Reshaping an antibody's interface with PemK

A tryptophan sits on a strand of the growth inhibitor PemK from Pseudonardiales-type bacteria, specifically the order Pseudonocardiales, within a site that also includes a leucine-bearing loop and a helix of mixed hydrophobic and charged residues. The binder placed against this site was an antibody Fv. All structures and binding changes described here were computed from predicted interfaces, and none was measured.

Target sequence: MRRGELWRSPSSIRDRVVLLVTSQTLIDQGVTMLYAVEATADDPGPSLLTIPVLVAGQQHWLNIQRGLTRVYRGNLTESYGMAGPAVLEQLDALLRVALDL

Starting antibody: VH: DVQLQESGPSLVKPSQTLSLTCSVTGDSITSGYWSWIRKFPGNRLEYMGYVLNSRSKYYNPSLKSRISITRDTSKNQYYLDLNSVTTEDTATYYCANTPLDYWGQGTLVTVSA VL: DIVLTQSPATLSVTPGNSVSLSCRASQSVFGLLHWYQQKSHESPRLLIKYATKRDSGIPSRFRGRGRGTRFRLSINSVETEDFGMYFCQQFFKLPVTFGGGTKLEIK

The two are predicted to dock like this:
């Protein structure tokens, strides 16, 4: 389990795909609650505040306007692999926008 | 390393369609926003738009309905079509990924009668 | 559209001296601003991404700073290879927009 990995995360409302953003150090320490950004399959329309990503060959978008979410480690059911360093760099920049960091 | 290379005609007559190809190597165009930018004489840059796929595109309103950007994932290429050109469309045309980390070398297109 | 205003339009400098180039945005772009160098007959070269982060292979004499509406690119101890055009580009809001550029030339 790595920072920048896309996972399936079931919820009471819908199944979600999330990209993990909790630091690798905390992930390695076995923390039970992880911060993530949701990747949605619905096209948000033209925007530079979204990042396109393929999840199992299907088009998704990381959308900072949905904000940070929390997921339980134990609820993550399937890994879709790493999003890649360019995606993570852009997402980190958008997180700094969202959090005024 | 990602590399982008523009190709197409260097001279286009007014009222014709300017058609350019961007060939991408070192990365797949199956995801990502793939852009066209042009630089006019006098160093003014204009963002023209991007393509992600057939349903997800952006065109600068300054180009109205004259612009079309399409892709062919089997060739790892994407394309610019700019119709009804005038001498005002004379520029160096660049392809680039978004958020514009990598640019092609550019191709000068002159629109002249 | 977000307007990026660069100043000065031309900056003459003797190699070895330091310079600072300005980019001002008409509204906040947060840190979503890139700096490029373009030499004659070459493609744009990304220098600074996200206002402050040097791209891979960019010498440490290049430094970006700023957030919001005011940004600067500093070049400490200008080398002869640094002469050319510099422009800023925001990508907070579509359409992407660019500054008018600053020409760095030998004094």
């Amino acid at each position: 389990m790595r920072r920048g990995e896309l996972w399936r995360s079931p919820s009471s409302i819908r199944d979600r795909v999330v990209l993990l953003v909790t630091s690798q150090t905390l992930i390695d320490q076995g923390v039970t609650m992880l911060y993530a950004v949701e990747a949605t399959a619905d096209d948000p329309g033209p925007s530079l505040l979204t990042i396109p990503v393929l999840v199992a060959g299907q088009q998704h978008w990381l959308n900072i306007q949905r904000g940070l979410t929390r997921v339980y480690r134990g609820n993550l059911t399937e890994s879709y692999g790493m999003a890649g360093p360019a995606v993570l760099e852009q997402l980190d920049a958008l997180l700094r926008v969202a959090l005024d960091l | 390393d990602v590399q982008l290379q523009e190709s197409g005609p260097s001279l286009v007559k007014p009222s014709q369609t300017l058609s350019l190809t961007c060939s991408v190597t070192g990365d797949s165009i199956t995801s990502g926003y793939w852009s066209w930018i042009r630089k006019f004489p006098g160093n003014r840059l204009e963002y023209m738009g991007y393509v992600l796929n057939s349903r997800s595109k952006y065109y600068n309103p300054s180009l109205k309905s004259r612009i079309s950007i399409t892709r062919d994932t089997s060739k790892n290429q994407y394309y610019l079509d700019l119709n009804s050109v005038t001498t005002e469309d004379t520029a160096t045309y660049y392809c680039a990924n978004t958020p514009l980390d990598y640019w092609g070398q550019g191709t000068l297109v002159t629109v002249s009668a | 559209d977000i307007v990026l205003t660069q100043s000065p339009a031309t900056l003459s400098v003797t190699p070895g001296n330091s310079v600072s180039l300005s980019c001002r945005a008409s509204q906040s772009v947060f840190g979503l601003l890139h700096w490029y160098q373009q030499k004659s007959h070459e493609s744009p070269r990304l220098l600074i991404k996200y206002a402050t982060k040097r791209d891979s292979g960019i010498p440490s004499r290049f430094r970006g700073r700023g957030r919001g509406t005011r940004f600067r690119l500093s070049i400490n101890s200008v080398e002869t290879e640094d002469f050319g055009m510099y422009f800023c580009q925001q990508f907070f809001k579509l359409p992407v927009t660019f500054g008018g550029g600053t020409k760095l030339e030998i004094k």

Antibody residues carry H: for the heavy chain or L: for the light chain, and unprefixed residues are the target's. Numbering runs sequentially along each chain. Each candidate was built on and compared with the current lead, initially the starting antibody.

The first candidate was H:Asn53Gln/H:Thr98Phe. The asparagine in CDR-H2 had only grazed Gln59, as the threonine in CDR-H3 had Leu48. With these changes, the antibody was predicted to grip the target far worse. Both larger side chains settled against those same partners, but H:Tyr33 lost its hydrogen bond to Thr50, suggesting that the added bulk disturbed a neighbour.

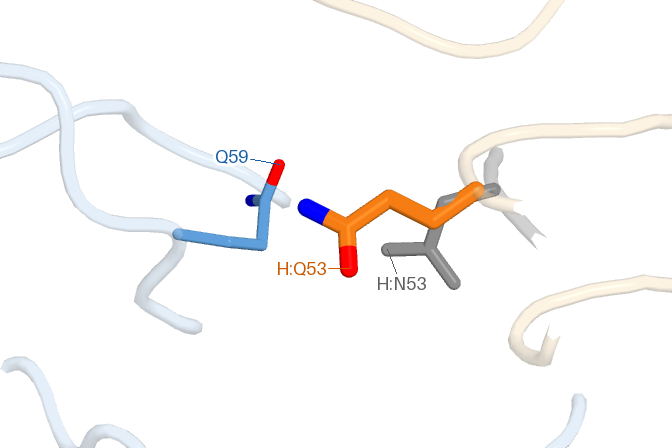
H:Asn53Gln beside Gln59, with the old side chain gray, the new one orange and the target blue. Dashes in these pictures mark polar contacts in a single prediction; only those that persist from model to model count as bonds in the text.

In L:Lys49Ile/L:Phe92Thr, the original framework lysine had formed a salt bridge with Glu89, and the CDR-L3 phenylalanine had rested on Leu49. When introduced, the pair impaired modelled binding. Both replacements scarcely reached their partners, and L:Tyr50 left Glu89. Losing a charge pair and a hydrophobic contact probably outweighed gains elsewhere.

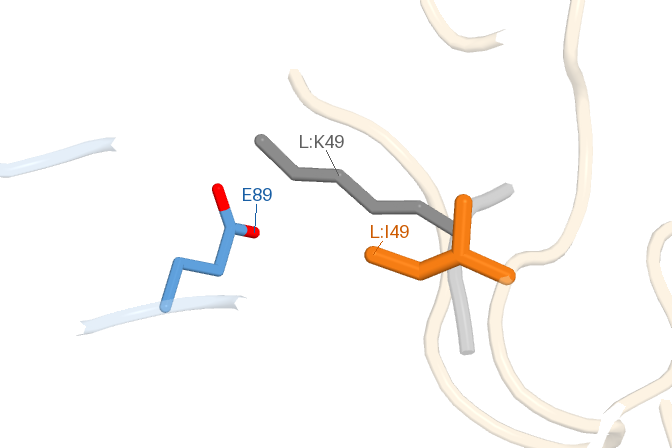
L:Lys49Ile beside Glu89.

Next came H:Tyr33Asn/H:Leu52Met/H:Thr98Val/L:Tyr50Asp. H:Tyr33 in CDR-H1 had hydrogen-bonded to Thr50 and Trp61 while leaning on Pro52, and H:Leu52 in CDR-H2 had covered Pro52, Gln59 and Trp61. H:Thr98 lay near Leu48, and L:Tyr50 in CDR-L2 against Glu89 and Ala93. The set was predicted to impair binding severely. No reliable arrangement of the complex emerged, perhaps because both chains had surrendered an aromatic contact.

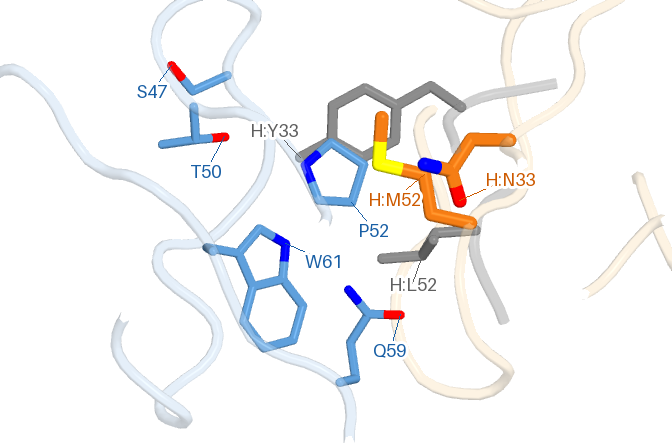
H:Tyr33Asn/H:Leu52Met overlaid on the lead's pose, near Thr50, Pro52 and Trp61.

H:Ser31Met/H:Leu52Gly/L:Phe30Val/L:Tyr50Leu altered the same leucine and light-chain tyrosine, plus a CDR-H1 serine touching Leu54 and a CDR-L1 phenylalanine touching Val97. The computed effect was strongly unfavorable, and the antibody could not be placed with confidence. Three side chains shrank, which may have stripped away too much hydrophobic surface.

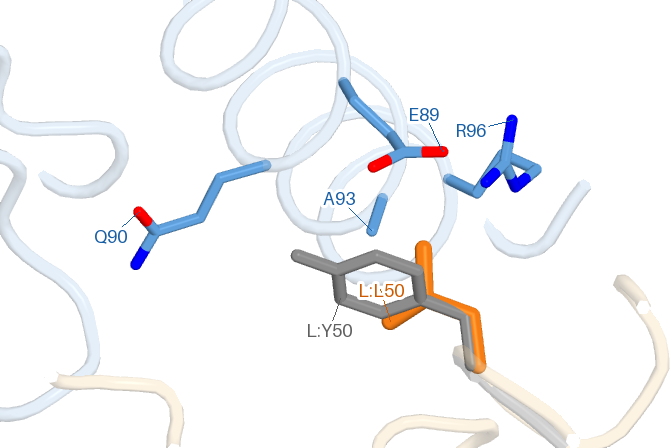
L:Tyr50Leu overlaid on the lead's pose, near Glu89, Gln90 and Ala93.

H:Tyr33Arg/H:Tyr50Lys/L:Leu32Ile/L:Tyr50Phe revisited the tyrosines facing Thr50 and Glu89. It also changed H:Tyr50, at the edge of Pro46 and Ser47, and L:Leu32, which lay on Leu94 and Val97. With this set, the predicted grip was far weaker and the pose uncertain. Bringing positive charges against a largely uncharged patch may have been costly, since burial deprives them of water.

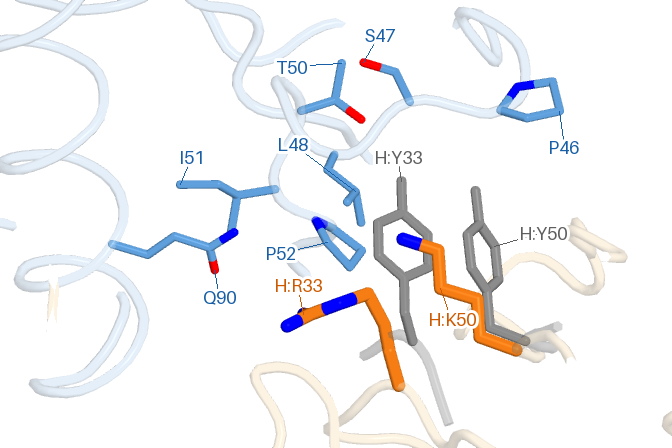
H:Tyr33Arg/H:Tyr50Lys overlaid on the lead's pose, near Pro46, Leu48 and Thr50.

In H:Tyr33Ser/H:Tyr58Gln/L:Phe92Met/L:Val96Leu, the outgoing residues had respectively met Thr50 and its neighbours, Pro46, Leu49 and, faintly, Leu48. Introducing the changes greatly impaired computed binding. Without a trustworthy structure, the removal of three aromatic rings was only a plausible explanation.

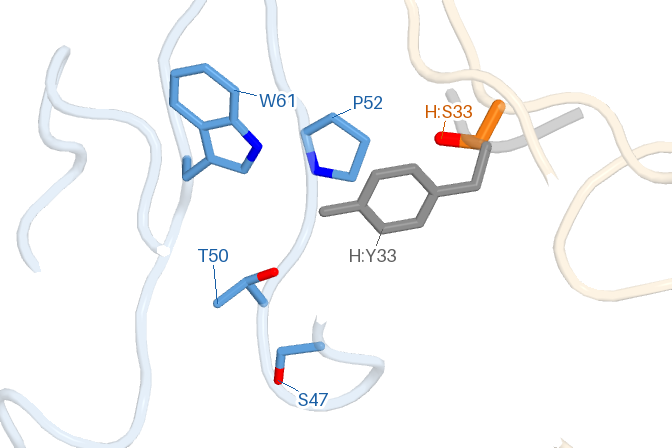
H:Tyr33Ser overlaid on the lead's pose, near Thr50, Pro52 and Trp61.

H:Tyr50Trp/H:Leu52Ser stayed within CDR-H2, enlarging the residue that skimmed Pro46 and Ser47 and shrinking the one on Pro52, Gln59 and Trp61. By prediction, this probably impaired binding. The tryptophan lay along Pro46, Ser47 and Leu48, but the serine held nothing steadily, and H:Ser56 lost its hydrogen bond to Asp43. More contact with the loop apparently could not replace the leucine's hold on the strands.

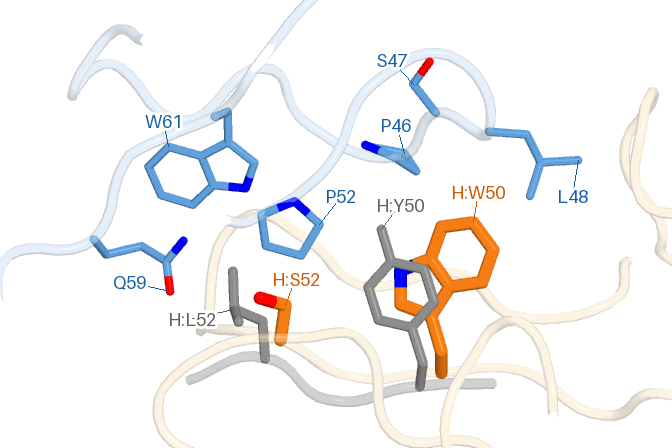
H:Tyr50Trp/H:Leu52Ser beside Pro46, Leu48, Pro52 and Trp61.

H:Ser31Val/H:Gly32Tyr/H:Tyr50Arg/H:Leu52Trp changed those two positions again, along with the serine on Leu54 and a glycine just reaching Pro52. Its modelled effect was highly unfavorable. No dependable pose was found, though large rings crowding around Pro52, or the new charge, could have been responsible.

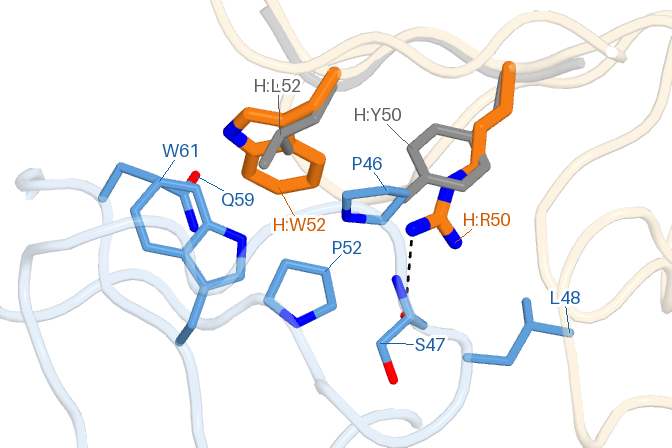
H:Tyr50Arg/H:Leu52Trp beside Pro46, Pro52, Gln59 and Trp61.

H:Asn53Asp/L:Phe30His/L:Lys49Thr/L:Phe91Leu replaced the ring on Val97 and the lysine paired with Glu89, while H:Asn53 and L:Phe91 had only brushed Gln59 and Leu48. With these changes, the antibody was expected to hold the target far less well. Its placement was unresolved, but weaker hydrophobic and charge pairing along the helix was a possible cause.

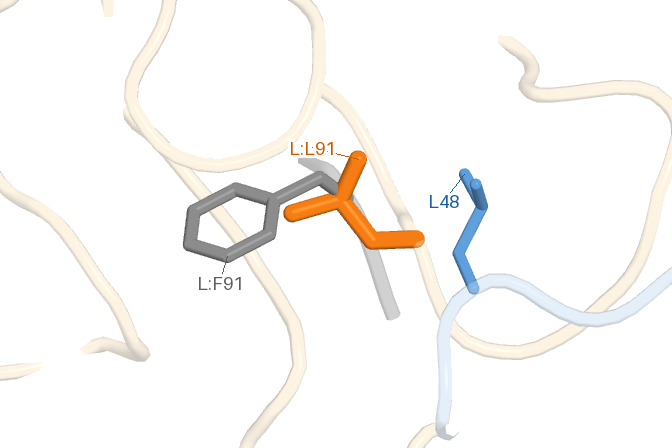
L:Phe91Leu beside Leu48.

In H:Thr30Ala/H:Tyr58Leu, the CDR-H1 threonine had lightly touched Leu54 and Gln59, and the CDR-H2 tyrosine had lain on Pro46. Once introduced, the pair sharply reduced predicted binding. The alanine made no lasting contact, and although the leucine still met Pro46, L:Leu94 left Pro46 and Ser47, and L:Phe92 left Leu49. Aromatic rings stack well on proline, so the tyrosine may have helped seat the whole loop.

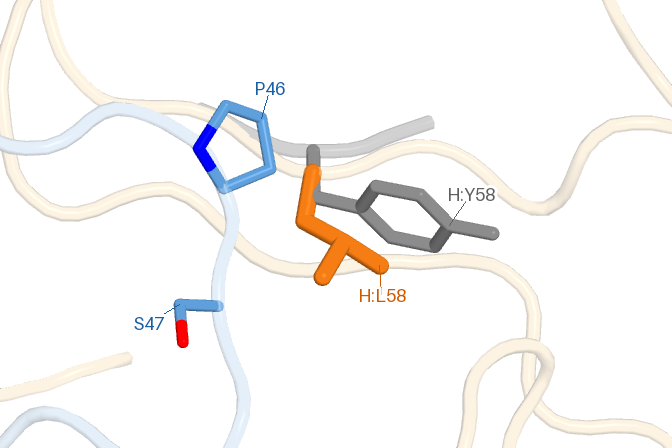
H:Tyr58Leu beside Pro46 and Ser47.

L:Phe30Leu/L:Leu32Gly trimmed two CDR-L1 residues that shared Val97, the second also touching Leu94. This probably made little difference to modelled binding, and the current lead stayed. The new leucine kept Val97 while the glycine lost touch with the target. L:Tyr50 picked up Leu94 and H:Pro99 met Gln90, which may have compensated.

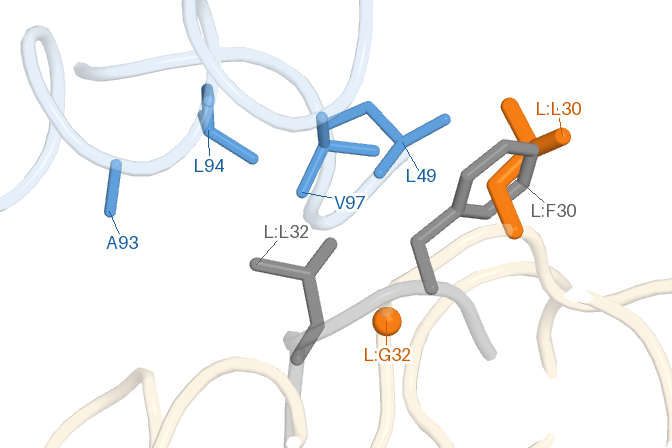
L:Phe30Leu/L:Leu32Gly beside Leu49, Leu94 and Val97.

H:Ser31Tyr/H:Pro99Thr exchanged the serine on Leu54 and a CDR-H3 proline at the fringe of Gln90. The computed effect was roughly neutral, and neither change was kept. The replacements made much the same contacts, while H:Tyr33 lost its bond to Thr50. Extra bulk beside Leu54 seemed to offer little in this pairing.

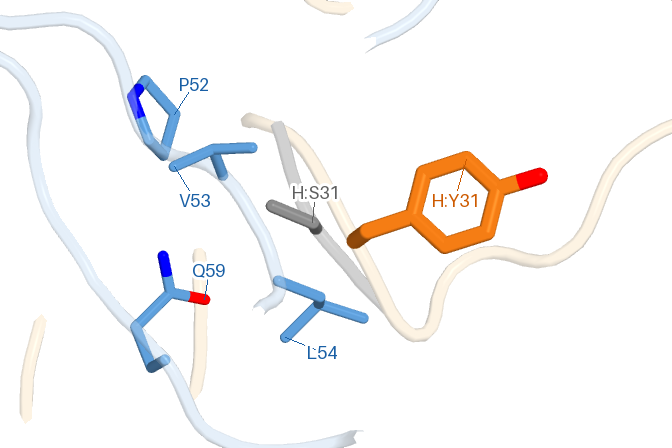
H:Ser31Tyr beside Pro52, Val53, Leu54 and Gln59.

In L:Gly31Glu/L:Phe91Ala, the CDR-L1 glycine had lacked a stable partner, and the CDR-L3 phenylalanine had hardly reached Leu48. With this pair, the antibody was predicted to grip better, and it became the current lead. The glutamate lay against Arg96 and formed a salt bridge, while the alanine remained marginal. The new charge pair was the likelier cause, although neither change was tested alone. The gain came despite lost hydrogen bonds from H:Tyr33 to Thr50 and from L:Arg67 to the Leu101 backbone.

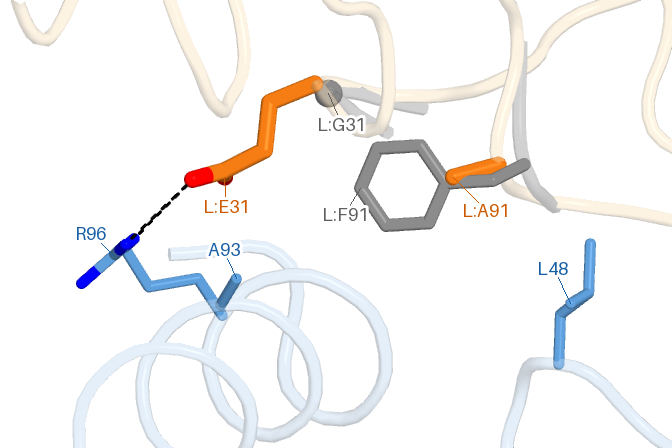
L:Gly31Glu/L:Phe91Ala beside Leu48, Ala93 and Arg96.

L:Glu31Gln/L:Tyr50Ser then altered that glutamate and the tyrosine lying across Glu89, Gln90 and Ala93. Introduced together, they badly impaired predicted binding and left the pose in doubt. Glutamine cannot supply a charge for Arg96, and serine covers far less helix than tyrosine, so either loss could have contributed.

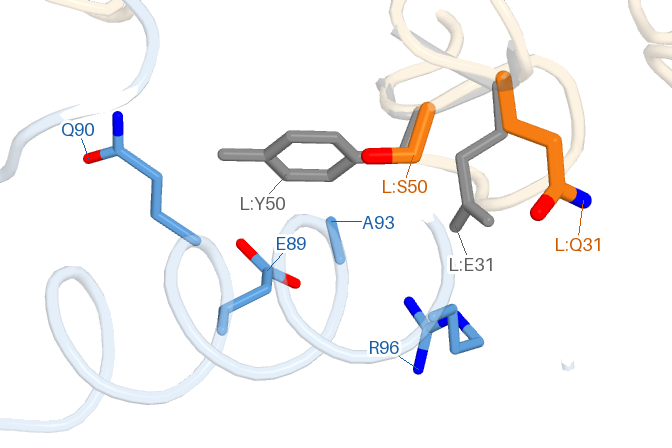
L:Glu31Gln/L:Tyr50Ser overlaid on the lead's pose, near Glu89, Ala93 and Arg96.

H:Tyr50Leu/L:Leu94Met changed the tyrosine bordering Pro46 and Ser47 and the CDR-L3 leucine spanning Pro46, Ser47 and Leu48. This probably weakened binding greatly, according to the prediction. The methionine retained only Leu48, and the new leucine merely grazed Pro46. H:Leu52 also slipped off Pro52 and Gln59, suggesting a shifted fit that new hydrogen bonds to Trp61 and Asp43 did not repair.

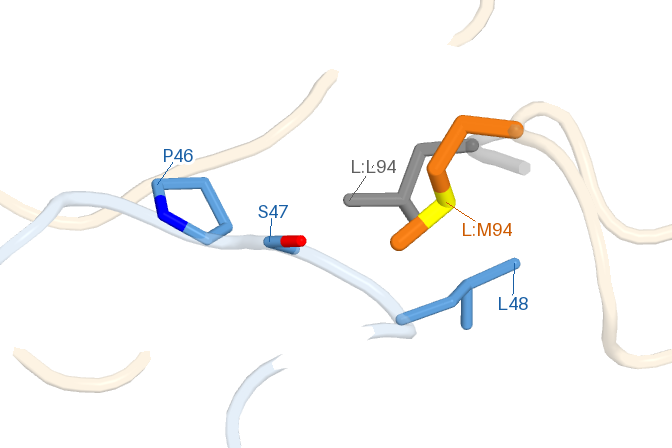
L:Leu94Met beside Pro46, Ser47 and Leu48.

In H:Ser31Asp/H:Asn53Tyr/H:Leu100Lys/L:Phe92Leu, the serine had touched Leu54, the asparagine had skimmed Gln59, the CDR-H3 leucine had lacked a steady partner, and the phenylalanine had rested on Leu49. The predicted effect was favorable, and this candidate became the current lead. The aspartate met Val53 and Val87 and hydrogen-bonded to the Leu54 backbone, while the new tyrosine lay against Leu54. H:Tyr33 gained Leu48 and a bond to the Thr50 backbone. The lysine and new leucine made only glancing contacts, so a closer fit around Leu54 seemed the best explanation, though no change was isolated.

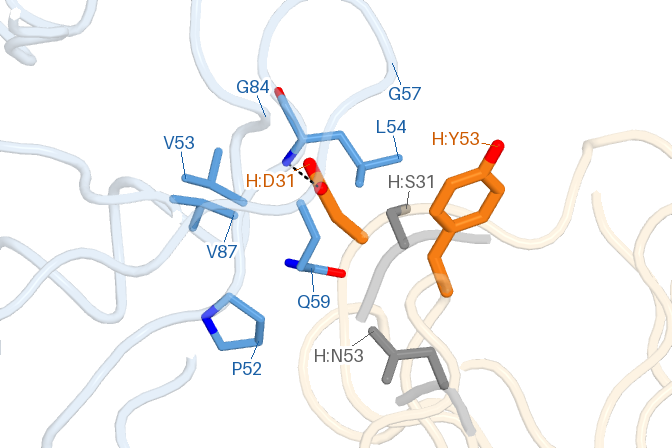
H:Ser31Asp/H:Asn53Tyr beside Val53, Leu54, Gln59 and Val87.

H:Tyr33Leu/L:Tyr50Ser/L:Ala91Ile/L:Val96Ile replaced the heavy-chain tyrosine now engaging Leu48, Thr50, Pro52 and Gln90, the light-chain tyrosine on the helix, and two small residues bordering Leu48. With these changes, the modelled grip was far worse, and no convincing pose emerged. Leucine's side chain cannot hydrogen-bond, and losing both rings again offered a likely explanation.

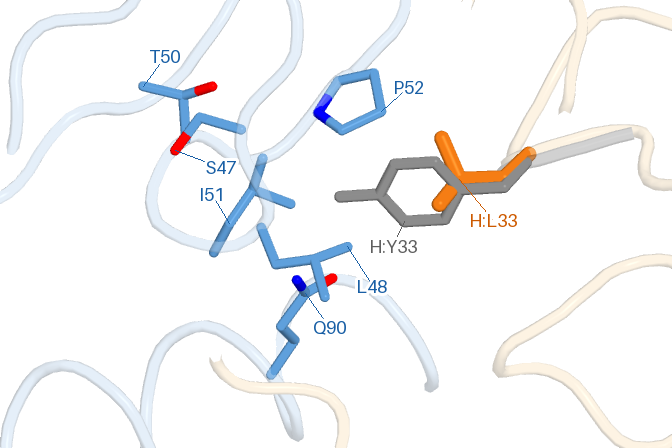
H:Tyr33Leu overlaid on the lead's pose, near Leu48, Thr50, Pro52 and Gln90.

The best design overall therefore carried H:Ser31Asp/H:Asn53Tyr/H:Leu100Lys/L:Gly31Glu/L:Phe91Ala/L:Phe92Leu. It was predicted to bind better than the starting antibody, through a confidently modelled interface.

Final antibody: VH: DVQLQESGPSLVKPSQTLSLTCSVTGDSITDGYWSWIRKFPGNRLEYMGYVLYSRSKYYNPSLKSRISITRDTSKNQYYLDLNSVTTEDTATYYCANTPKDYWGQGTLVTVSA VL: DIVLTQSPATLSVTPGNSVSLSCRASQSVFELLHWYQQKSHESPRLLIKYATKRDSGIPSRFRGRGRGTRFRLSINSVETEDFGMYFCQQALKLPVTFGGGTKLEIK

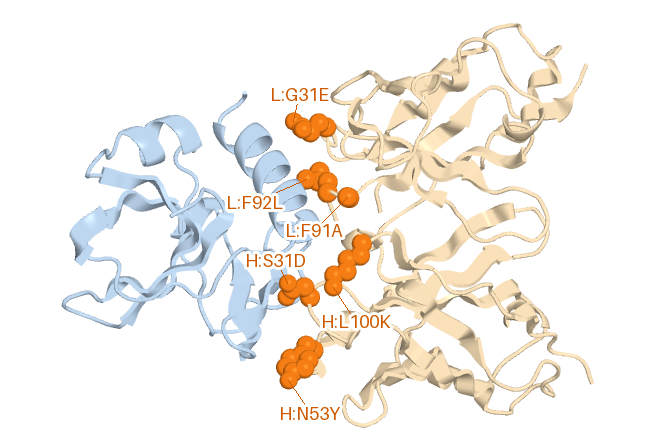
The whole final complex, with the target pale blue, the antibody pale orange and the side chains that differ from the start as orange spheres.

Against this target's strands and loop, the predictions favored H:Tyr33 for both packing and hydrogen bonding, H:Leu52 as a medium-sized hydrophobe on Pro52 and Trp61, and H:Tyr58 with L:Leu94 around Pro46. Near Leu54, they favored the combination containing a hydrogen-bond acceptor, H:Asp31, and an aromatic, H:Tyr53. Along the helix, they favored the ring of L:Tyr50 amid complementary charges: L:Glu31 for Arg96, L:Lys49 and L:Lys53 for Glu89, and L:Arg67 for Asp100. Smaller side chains were tolerated at light-chain positions 30, 32, 91 and 92 in some combinations.

The predictions argued against replacing H:Tyr33, H:Tyr50, H:Leu52, H:Tyr58, L:Lys49, L:Tyr50 or L:Leu94, although each was changed only alongside other residues. They favored adding well-matched contacts at the edges of the site while leaving that central arrangement intact.